Researcher: How can a small helical binder grip a surface that mixes positive charges, exposed backbone and greasy side chains? The target is a pyridoxamine 5'-phosphate oxidase family protein from Trebonia sp., possibly a single domain of it.

Target: MALLDVARGDDRHTAERLTAEPVIWLGTVRPDGRPHHVPVWFAWHDPLVLIFSMPNTAKVRNMRVSPAVSLSLDSADGGRDIVLAEGRATLVTRADQHPHFLAAKFREKYAQSLDDTSFEQWRATFSQPLLIHVQRITAWTRTATGVAYRVVP

Starting binder, 70 residues: SKPKEFADFLLKEARKTGKPEKEVLEIVQDILHELADLVELNGKAAKFINDAQKELEKEIEKYEKREGLL

A model of the two together, with the target as the first chain:
Amino acid sequence: MALLDVARGDDRHTAERLTAEPVIWLGTVRPDGRPHHVPVWFAWHDPLVLIFSMPNTAKVRNMRVSPAVSLSLDSADGGRDIVLAEGRATLVTRADQHPHFLAAKFREKYAQSLDDTSFEQWRATFSQPLLIHVQRITAWTRTATGVAYRVVP
Amino acid sequence: SKPKEFADFLLKEARKTGKPEKEVLEIVQDILHELADLVELNGKAAKFINDAQKELEKEIEKYEKREGLL
């Protein structure tokens, strides 16, 4: 089920980046096939990503017609520390599709980043949960002896 | 309200194209969809755009009523 083996130092680093990084870039496909690419807040629990979006956005429109998505963290260490992912998105419409532990993780990650609003007020505006099942991760990770190159599964 | 004024401005400008009202509404909706993505990480701007979208939805409902689609 999990894509990353955190007993491996390189996979542990990738998991730590996915846990800690505040922004991930989300790629979606427009109805006409053109790519779309936007930064989002997210929570990671292998192999799932949870995003809360405003419902009337281009990314939500795109996901209605094509569930194929990409994810990437900003490159680091001169391109030697990279996380790329691909997966399929689901627009969450039922409470049982929405993992409570991952929503709690999202709240914990971002509640201190809100300036003029409570998390509850923010969440009322960002009312469309997006659940991404990650199918593949490609990563470069700096190690003590060089750069580890990883494709999972 | 300022979000309503913004939505009305976009509609007014889009109507200058001379396109049918259905296309005018779609143009403004697409603009607001793209803007929502651009400002989403700025909470104030995101709320403003969300509120403008609610005003546009009222205009879409009025149009749909006139055309017998509701």

Modeller: It has to satisfy polar groups that lose their water while fitting closely against the nonpolar ones. All structures and outcomes here are model predictions, so experiments might show different effects. Each variant carries one binder mutation and is compared with the reference, the best design so far.

Researcher: Take Asp37→Glu, in the binder's second helix. The aspartate contacts target His36, Val38 and Thr57, hydrogen-bonds to the backbone of Ala58 and Lys59, and forms a salt bridge with Lys59.

Modeller: The variant ranks lower. Glutamate keeps the salt bridge and hydrogen-bonds to Thr57, but loses the backbone bonds and Val38. Binder His33 and Glu34 also lose polar links. The extra methylene probably pushes the carboxylate past its best position.

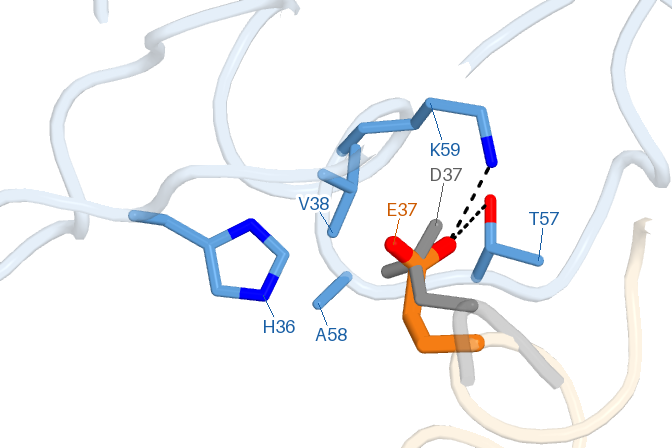
Asp37→Glu beside target His36, Val38, Thr57, Ala58 and Lys59, with the old side chain gray, the new one orange and the target blue. In every panel, a dashed line is a polar contact in that particular model; some don't hold up in repeat predictions, and the text doesn't count them.

Researcher: What about Asp30→Ser, where the aspartate only grazes target Arg61?

Modeller: The ranking is essentially unchanged. Serine also just brushes Arg61, suggesting that this charge contributes little here. Asp30 stays.

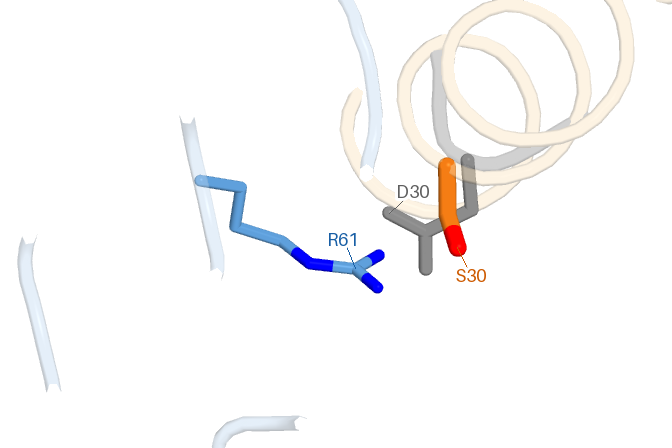
Asp30→Ser near target Arg61.

Researcher: Leu32 makes only glancing contact with target Asn56. What does Leu32→Lys do?

Modeller: The binder is much less likely to bind, by the model, and cannot be placed reliably on the target. So faint a contact doesn't explain this; leucine may support the binder's own fold.

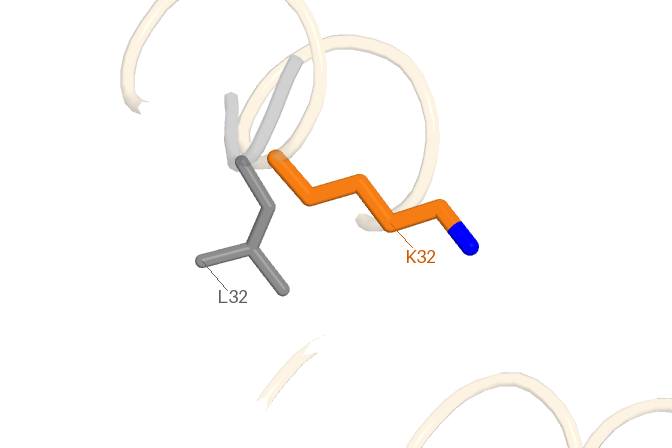
Leu32→Lys, with no target residue close enough to draw.

Researcher: And Ala36→Pro? The alanine rests against target Thr57.

Modeller: That is expected to reduce affinity. Proline touches Thr57 and Met54, and some contacts appear elsewhere, but binder Glu40 loses its hydrogen bonds to target Ser53 and the Met54 backbone. Lacking an amide hydrogen, proline probably distorts the helix.

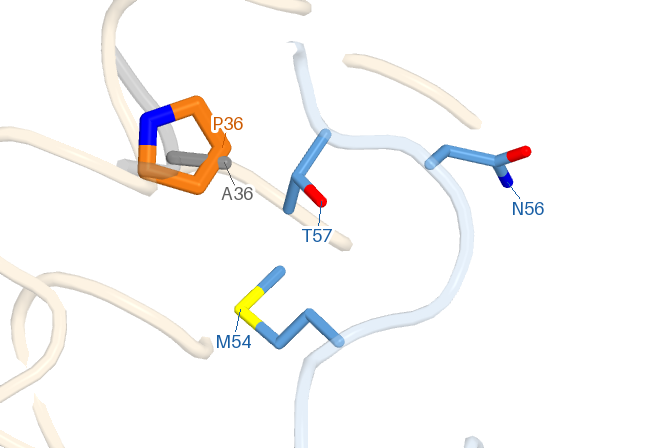
Ala36→Pro beside target Met54, Asn56 and Thr57.

Researcher: Leu41, in a binder loop, lies against target Pro39, Val40 and Trp41. How does Leu41→Val fare?

Modeller: It ranks below the reference. Valine retains only Trp41, apparently being too short to cover this nonpolar patch.

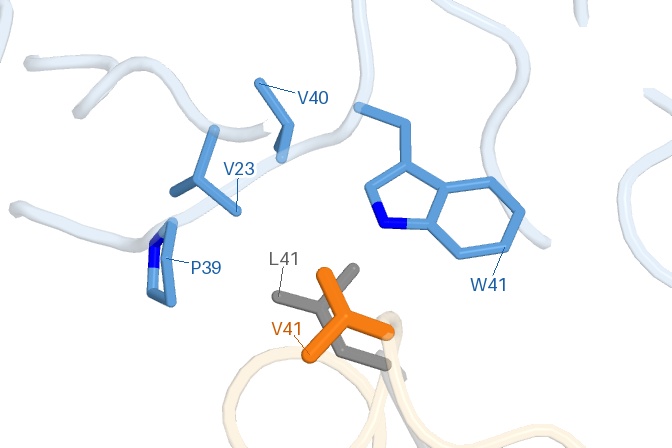
Leu41→Val beside target Val23, Pro39, Val40 and Trp41.

Researcher: Suppose we try Asp37→Asn, at the residue that binds target Lys59 and the nearby backbone.

Modeller: Binding becomes far less likely, by the model, and no dependable arrangement emerges. Asparagine is similar in size but neutral, and replaces an acceptor oxygen with a donor group. Together with the glutamate result, this suggests that both charge and length matter.

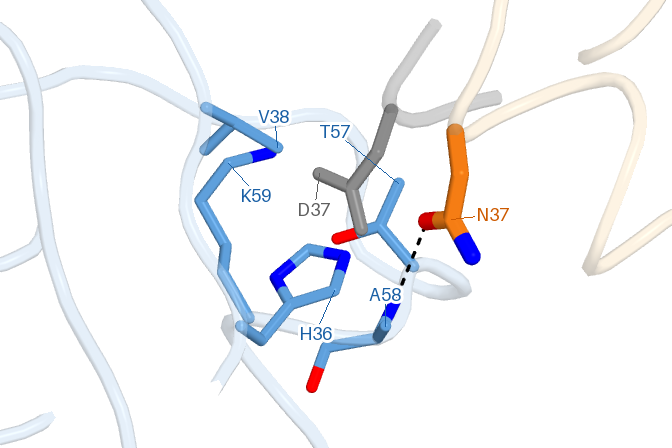
Asp37→Asn beside target His36, Val38, Thr57, Ala58 and Lys59.

Researcher: Glu34 forms salt bridges with target Arg30 and Arg61. What happens with Glu34→Tyr?

Modeller: The model expects reduced affinity. Tyrosine finds no lasting partner, and binder His33 loses its backbone hydrogen bond to target Ala58. A neutral ring seems a poor substitute for an acid between arginines.

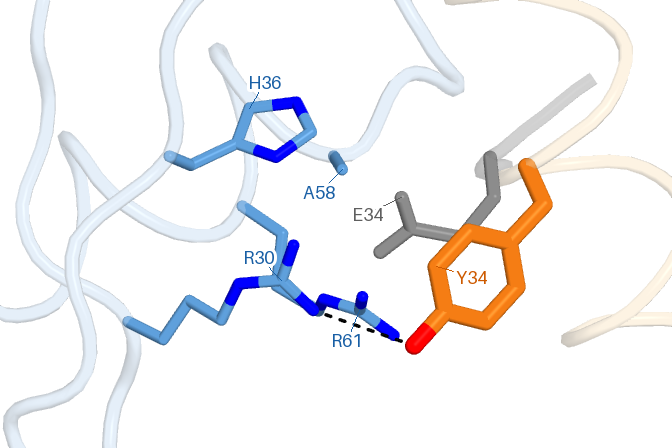
Tyr in place of Glu34 near target Arg30, His36, Ala58 and Arg61.

Researcher: Consider His33→Phe. The histidine touches target Asn56 and Thr57, and its backbone bonds to that of Ala58.

Modeller: This ranks higher and becomes the reference. Phenylalanine keeps those interactions and adds side-chain contact with Ala58 and Arg61. Its larger, less polar ring probably covers this surface better and costs less to remove from water.

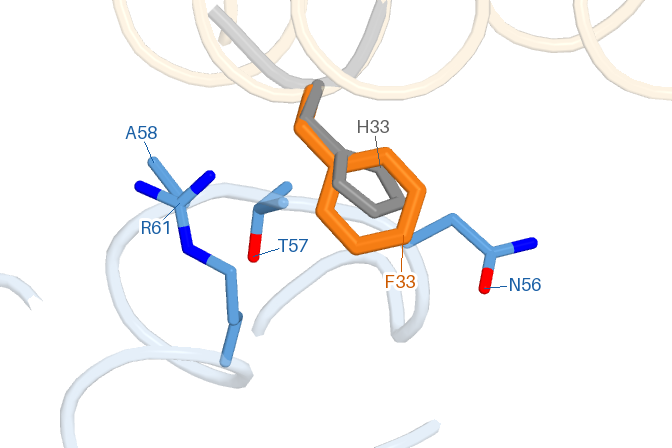
His33→Phe beside target Asn56, Thr57, Ala58 and Arg61.

Researcher: In the binder's third helix, Lys47 has no persistent target contact. What about Lys47→Phe?

Modeller: It is expected to enhance affinity and is carried forward. The ring settles against target Thr117, Trp122 and Thr125. Burying that surface likely outweighs the loss of a hydrogen bond between binder Glu57 and target Asn56.

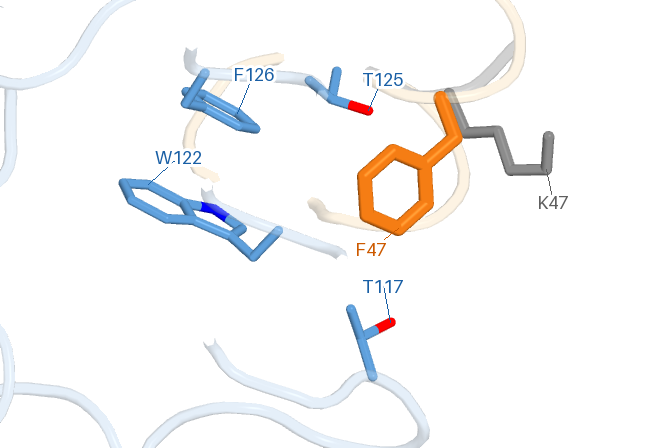
Lys47→Phe beside target Thr117, Trp122, Thr125 and Phe126.

Researcher: Gly43, in the same helix, also lacks a regular partner. How does Gly43→Ile compare?

Modeller: By the model, this variant is more likely to bind, so Ile43 joins Phe33 and Phe47 in the reference. Isoleucine reaches target Leu114 and Trp122, plausibly filling empty hydrophobic space, although binder Gln53 loses some contact with target Asn56.

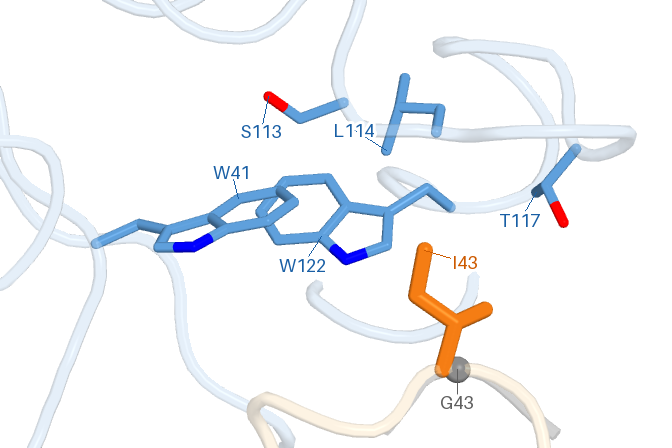
Gly43→Ile near target Trp41, Ser113, Leu114, Thr117 and Trp122.

Researcher: Then Phe47→Leu, replacing the ring that meets target Thr117, Trp122 and Thr125?

Modeller: The ranking drops. Leucine holds only Thr125, so hydrophobicity alone seems insufficient without the ring's reach and flat face.

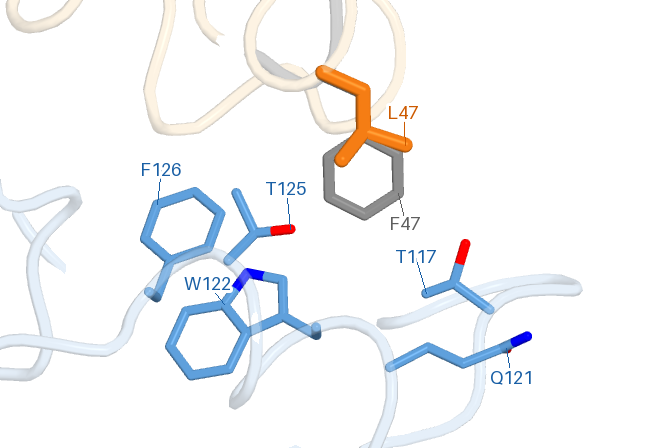
Phe47→Leu near target Thr117, Gln121, Trp122, Thr125 and Phe126.

Researcher: And Phe33→Leu? That ring spans target Asn56, Thr57, Ala58 and Arg61.

Modeller: Predicted affinity falls. Only the Thr57 contact survives, and the backbone bond to Ala58 disappears. A broad ring probably seats this part of the helix better.

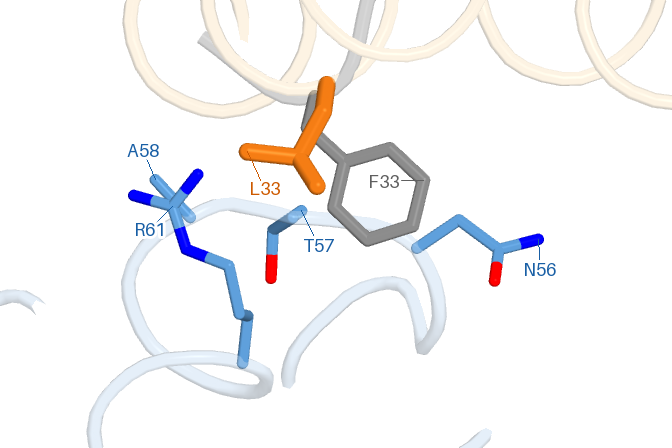
Phe33→Leu beside target Asn56, Thr57, Ala58 and Arg61.

Researcher: Leu69, in the binder's tail, has no stable contact with the target. What does Leu69→Lys do?

Modeller: It ranks about level with the reference. Lysine doesn't engage the target either, which probably explains the indifference. Leu69 is retained.

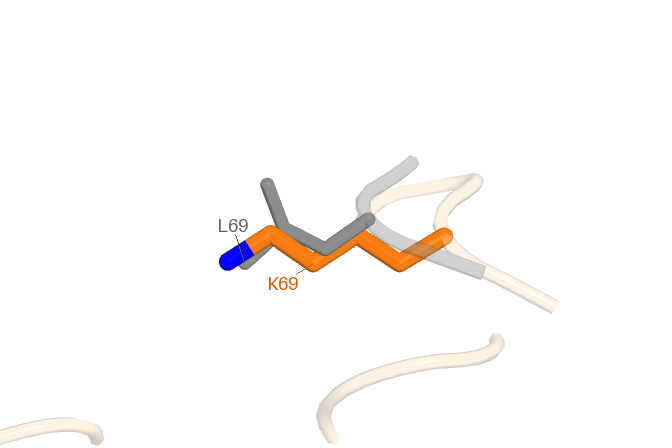
Leu69→Lys, with no target residue near enough to show.

Researcher: Ala46, in the third helix, sits against target Met54 and Phe126. What about Ala46→Ile?

Modeller: That variant ranks far lower. Isoleucine touches the same residues, but binder Glu40 loses its packing against target Met54, Ile43 loses Trp122, and Asn50 loses Thr125. The added bulk likely wedges the surfaces apart.

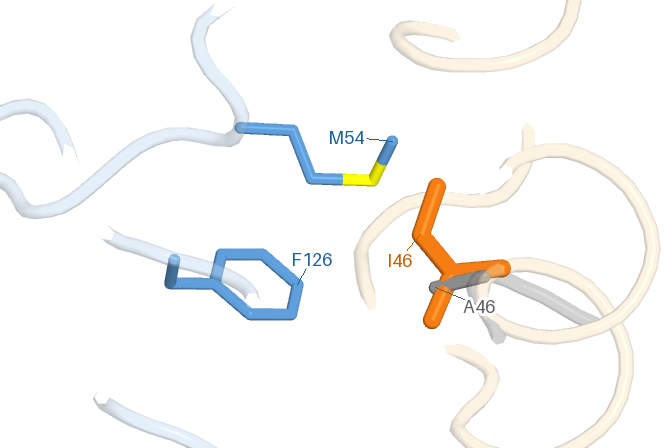
Ala46→Ile beside target Met54 and Phe126.

Researcher: How does Glu34→Lys fare, at the acid paired with target Arg30 and Arg61?

Modeller: It is less likely to bind, by the model. Lysine makes no sustained contact, binder Phe33 loses its backbone bond to target Ala58, and Asp37 fits less closely against Lys59. Repulsion may contribute, but since tyrosine also ranks lower, losing the salt bridges is the likely common cause.

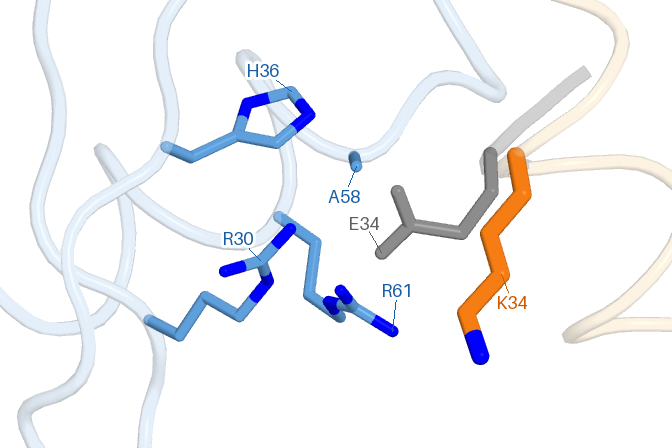
Glu34→Lys near target Arg30, His36, Ala58 and Arg61.

Researcher: Phe47→Lys restores the starting residue, now with Ile43 present, in place of the ring on target Thr117, Trp122 and Thr125. What follows?

Modeller: Affinity is expected to decline. Lysine merely skims Thr125, suggesting that Ile43 does not make the ring redundant.

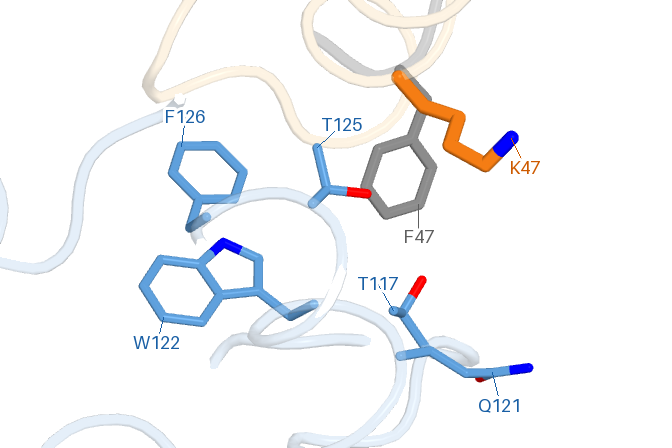
Phe47→Lys near target Thr117, Gln121, Trp122, Thr125 and Phe126.

Researcher: What of Ala46→Leu, again at the methyl group facing target Met54 and Phe126?

Modeller: The model expects a large reduction in affinity. Leucine keeps both partners and binder Glu34 gains a hydrogen bond to target His36. However, binder Ile43 trades target Leu114 for Phe126, Leu41 loses Val40, and Glu40 loses its packing against Met54. Isoleucine and leucine branch differently yet both disturb their neighbours, which points to size as the problem.

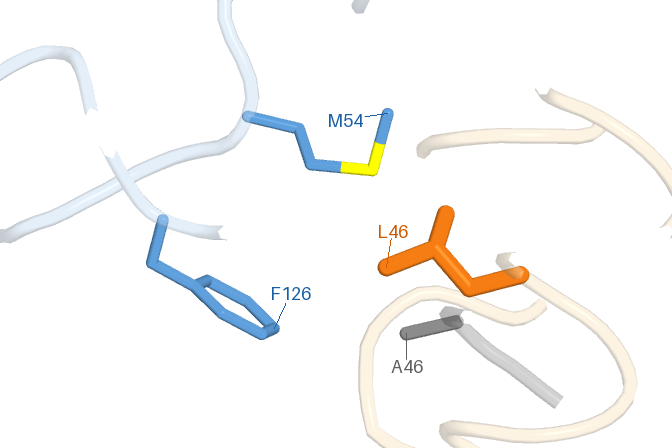
Ala46→Leu beside target Met54 and Phe126.

Researcher: Binder Gln53 hydrogen-bonds to the backbone of target Asn56. What happens with Gln53→Asn?

Modeller: There is no appreciable change in rank, and Gln53 stays. Asparagine preserves the bond and also leans against Asn56, so either amide seems able to reach.

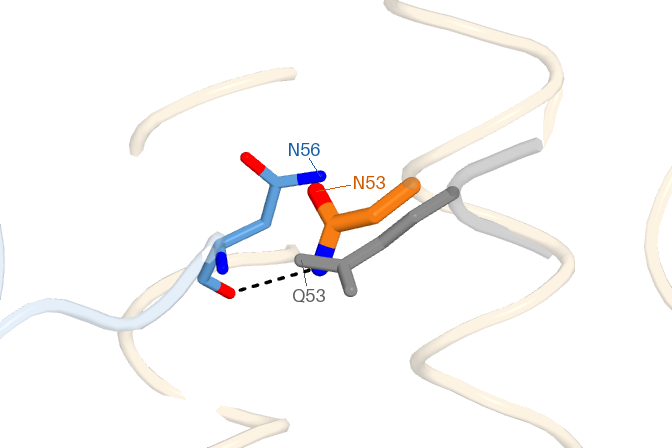
Gln53→Asn beside target Asn56.

Researcher: And Phe47→Trp, at the ring lying on target Thr117, Trp122 and Thr125?

Modeller: It ranks much lower. Tryptophan contacts Thr117 and hydrogen-bonds to Thr125, but loses Trp122. Binder Ile43 shifts from target Leu114 to Phe126, and Asn50 loses Thr125. The indole is probably too large to fit without displacing its neighbours.

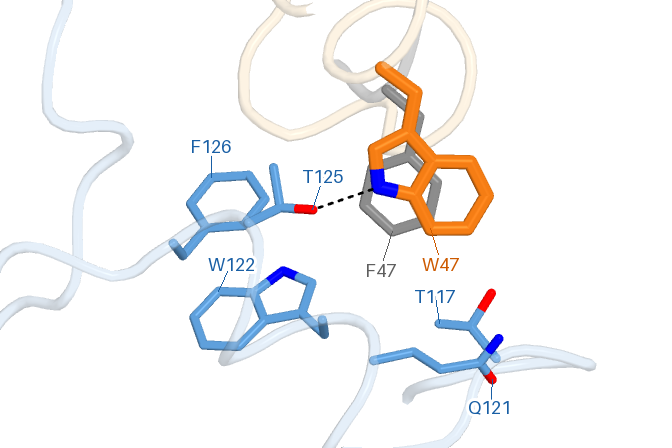
Phe47→Trp near target Thr117, Gln121, Trp122, Thr125 and Phe126.

Researcher: Which design is best overall?

Modeller: The one combining His33→Phe, Lys47→Phe and Gly43→Ile. It ranks far above the starting binder, and its interface is predicted with confidence.

Final binder: SKPKEFADFLLKEARKTGKPEKEVLEIVQDILFELADLVELNIKAAFFINDAQKELEKEIEKYEKREGLL

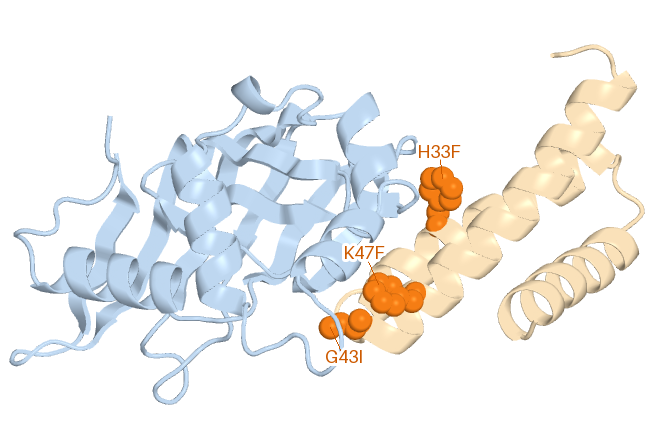
The final complex, with the target pale blue, the binder pale orange and side chains that differ from the start as orange spheres.

Researcher: So what does this target want from a binder?

Modeller: The predictions favor precisely placed acids flanked by well-fitted hydrophobic groups. Binder Asp37 supplies a short carboxylate for target Lys59 and the adjacent backbone, while Glu34 pairs with Arg30 and Arg61. Binder Glu40 also engages target Lys59, Ser53 and Met54, though no variant tests it directly.

Around those charges, the model prefers phenylalanine at binder position 33, over target Asn56 to Arg61, and at 47, against Thr117, Trp122 and Thr125. It favors isoleucine at 43 for target Leu114 and Trp122, leucine at 41 for the patch around Pro39, and a small residue at 46, facing Met54 and Phe126. Binder positions 30, 53 and 69 tolerate the substitutions tried.

The predictions argue against neutralizing or lengthening Asp37, removing the acid at 34, putting proline at 36 or lysine at 32, and shortening Leu41. They also disfavor trading either phenylalanine for leucine, or crowding the interface with bulk at 46 or tryptophan at 47.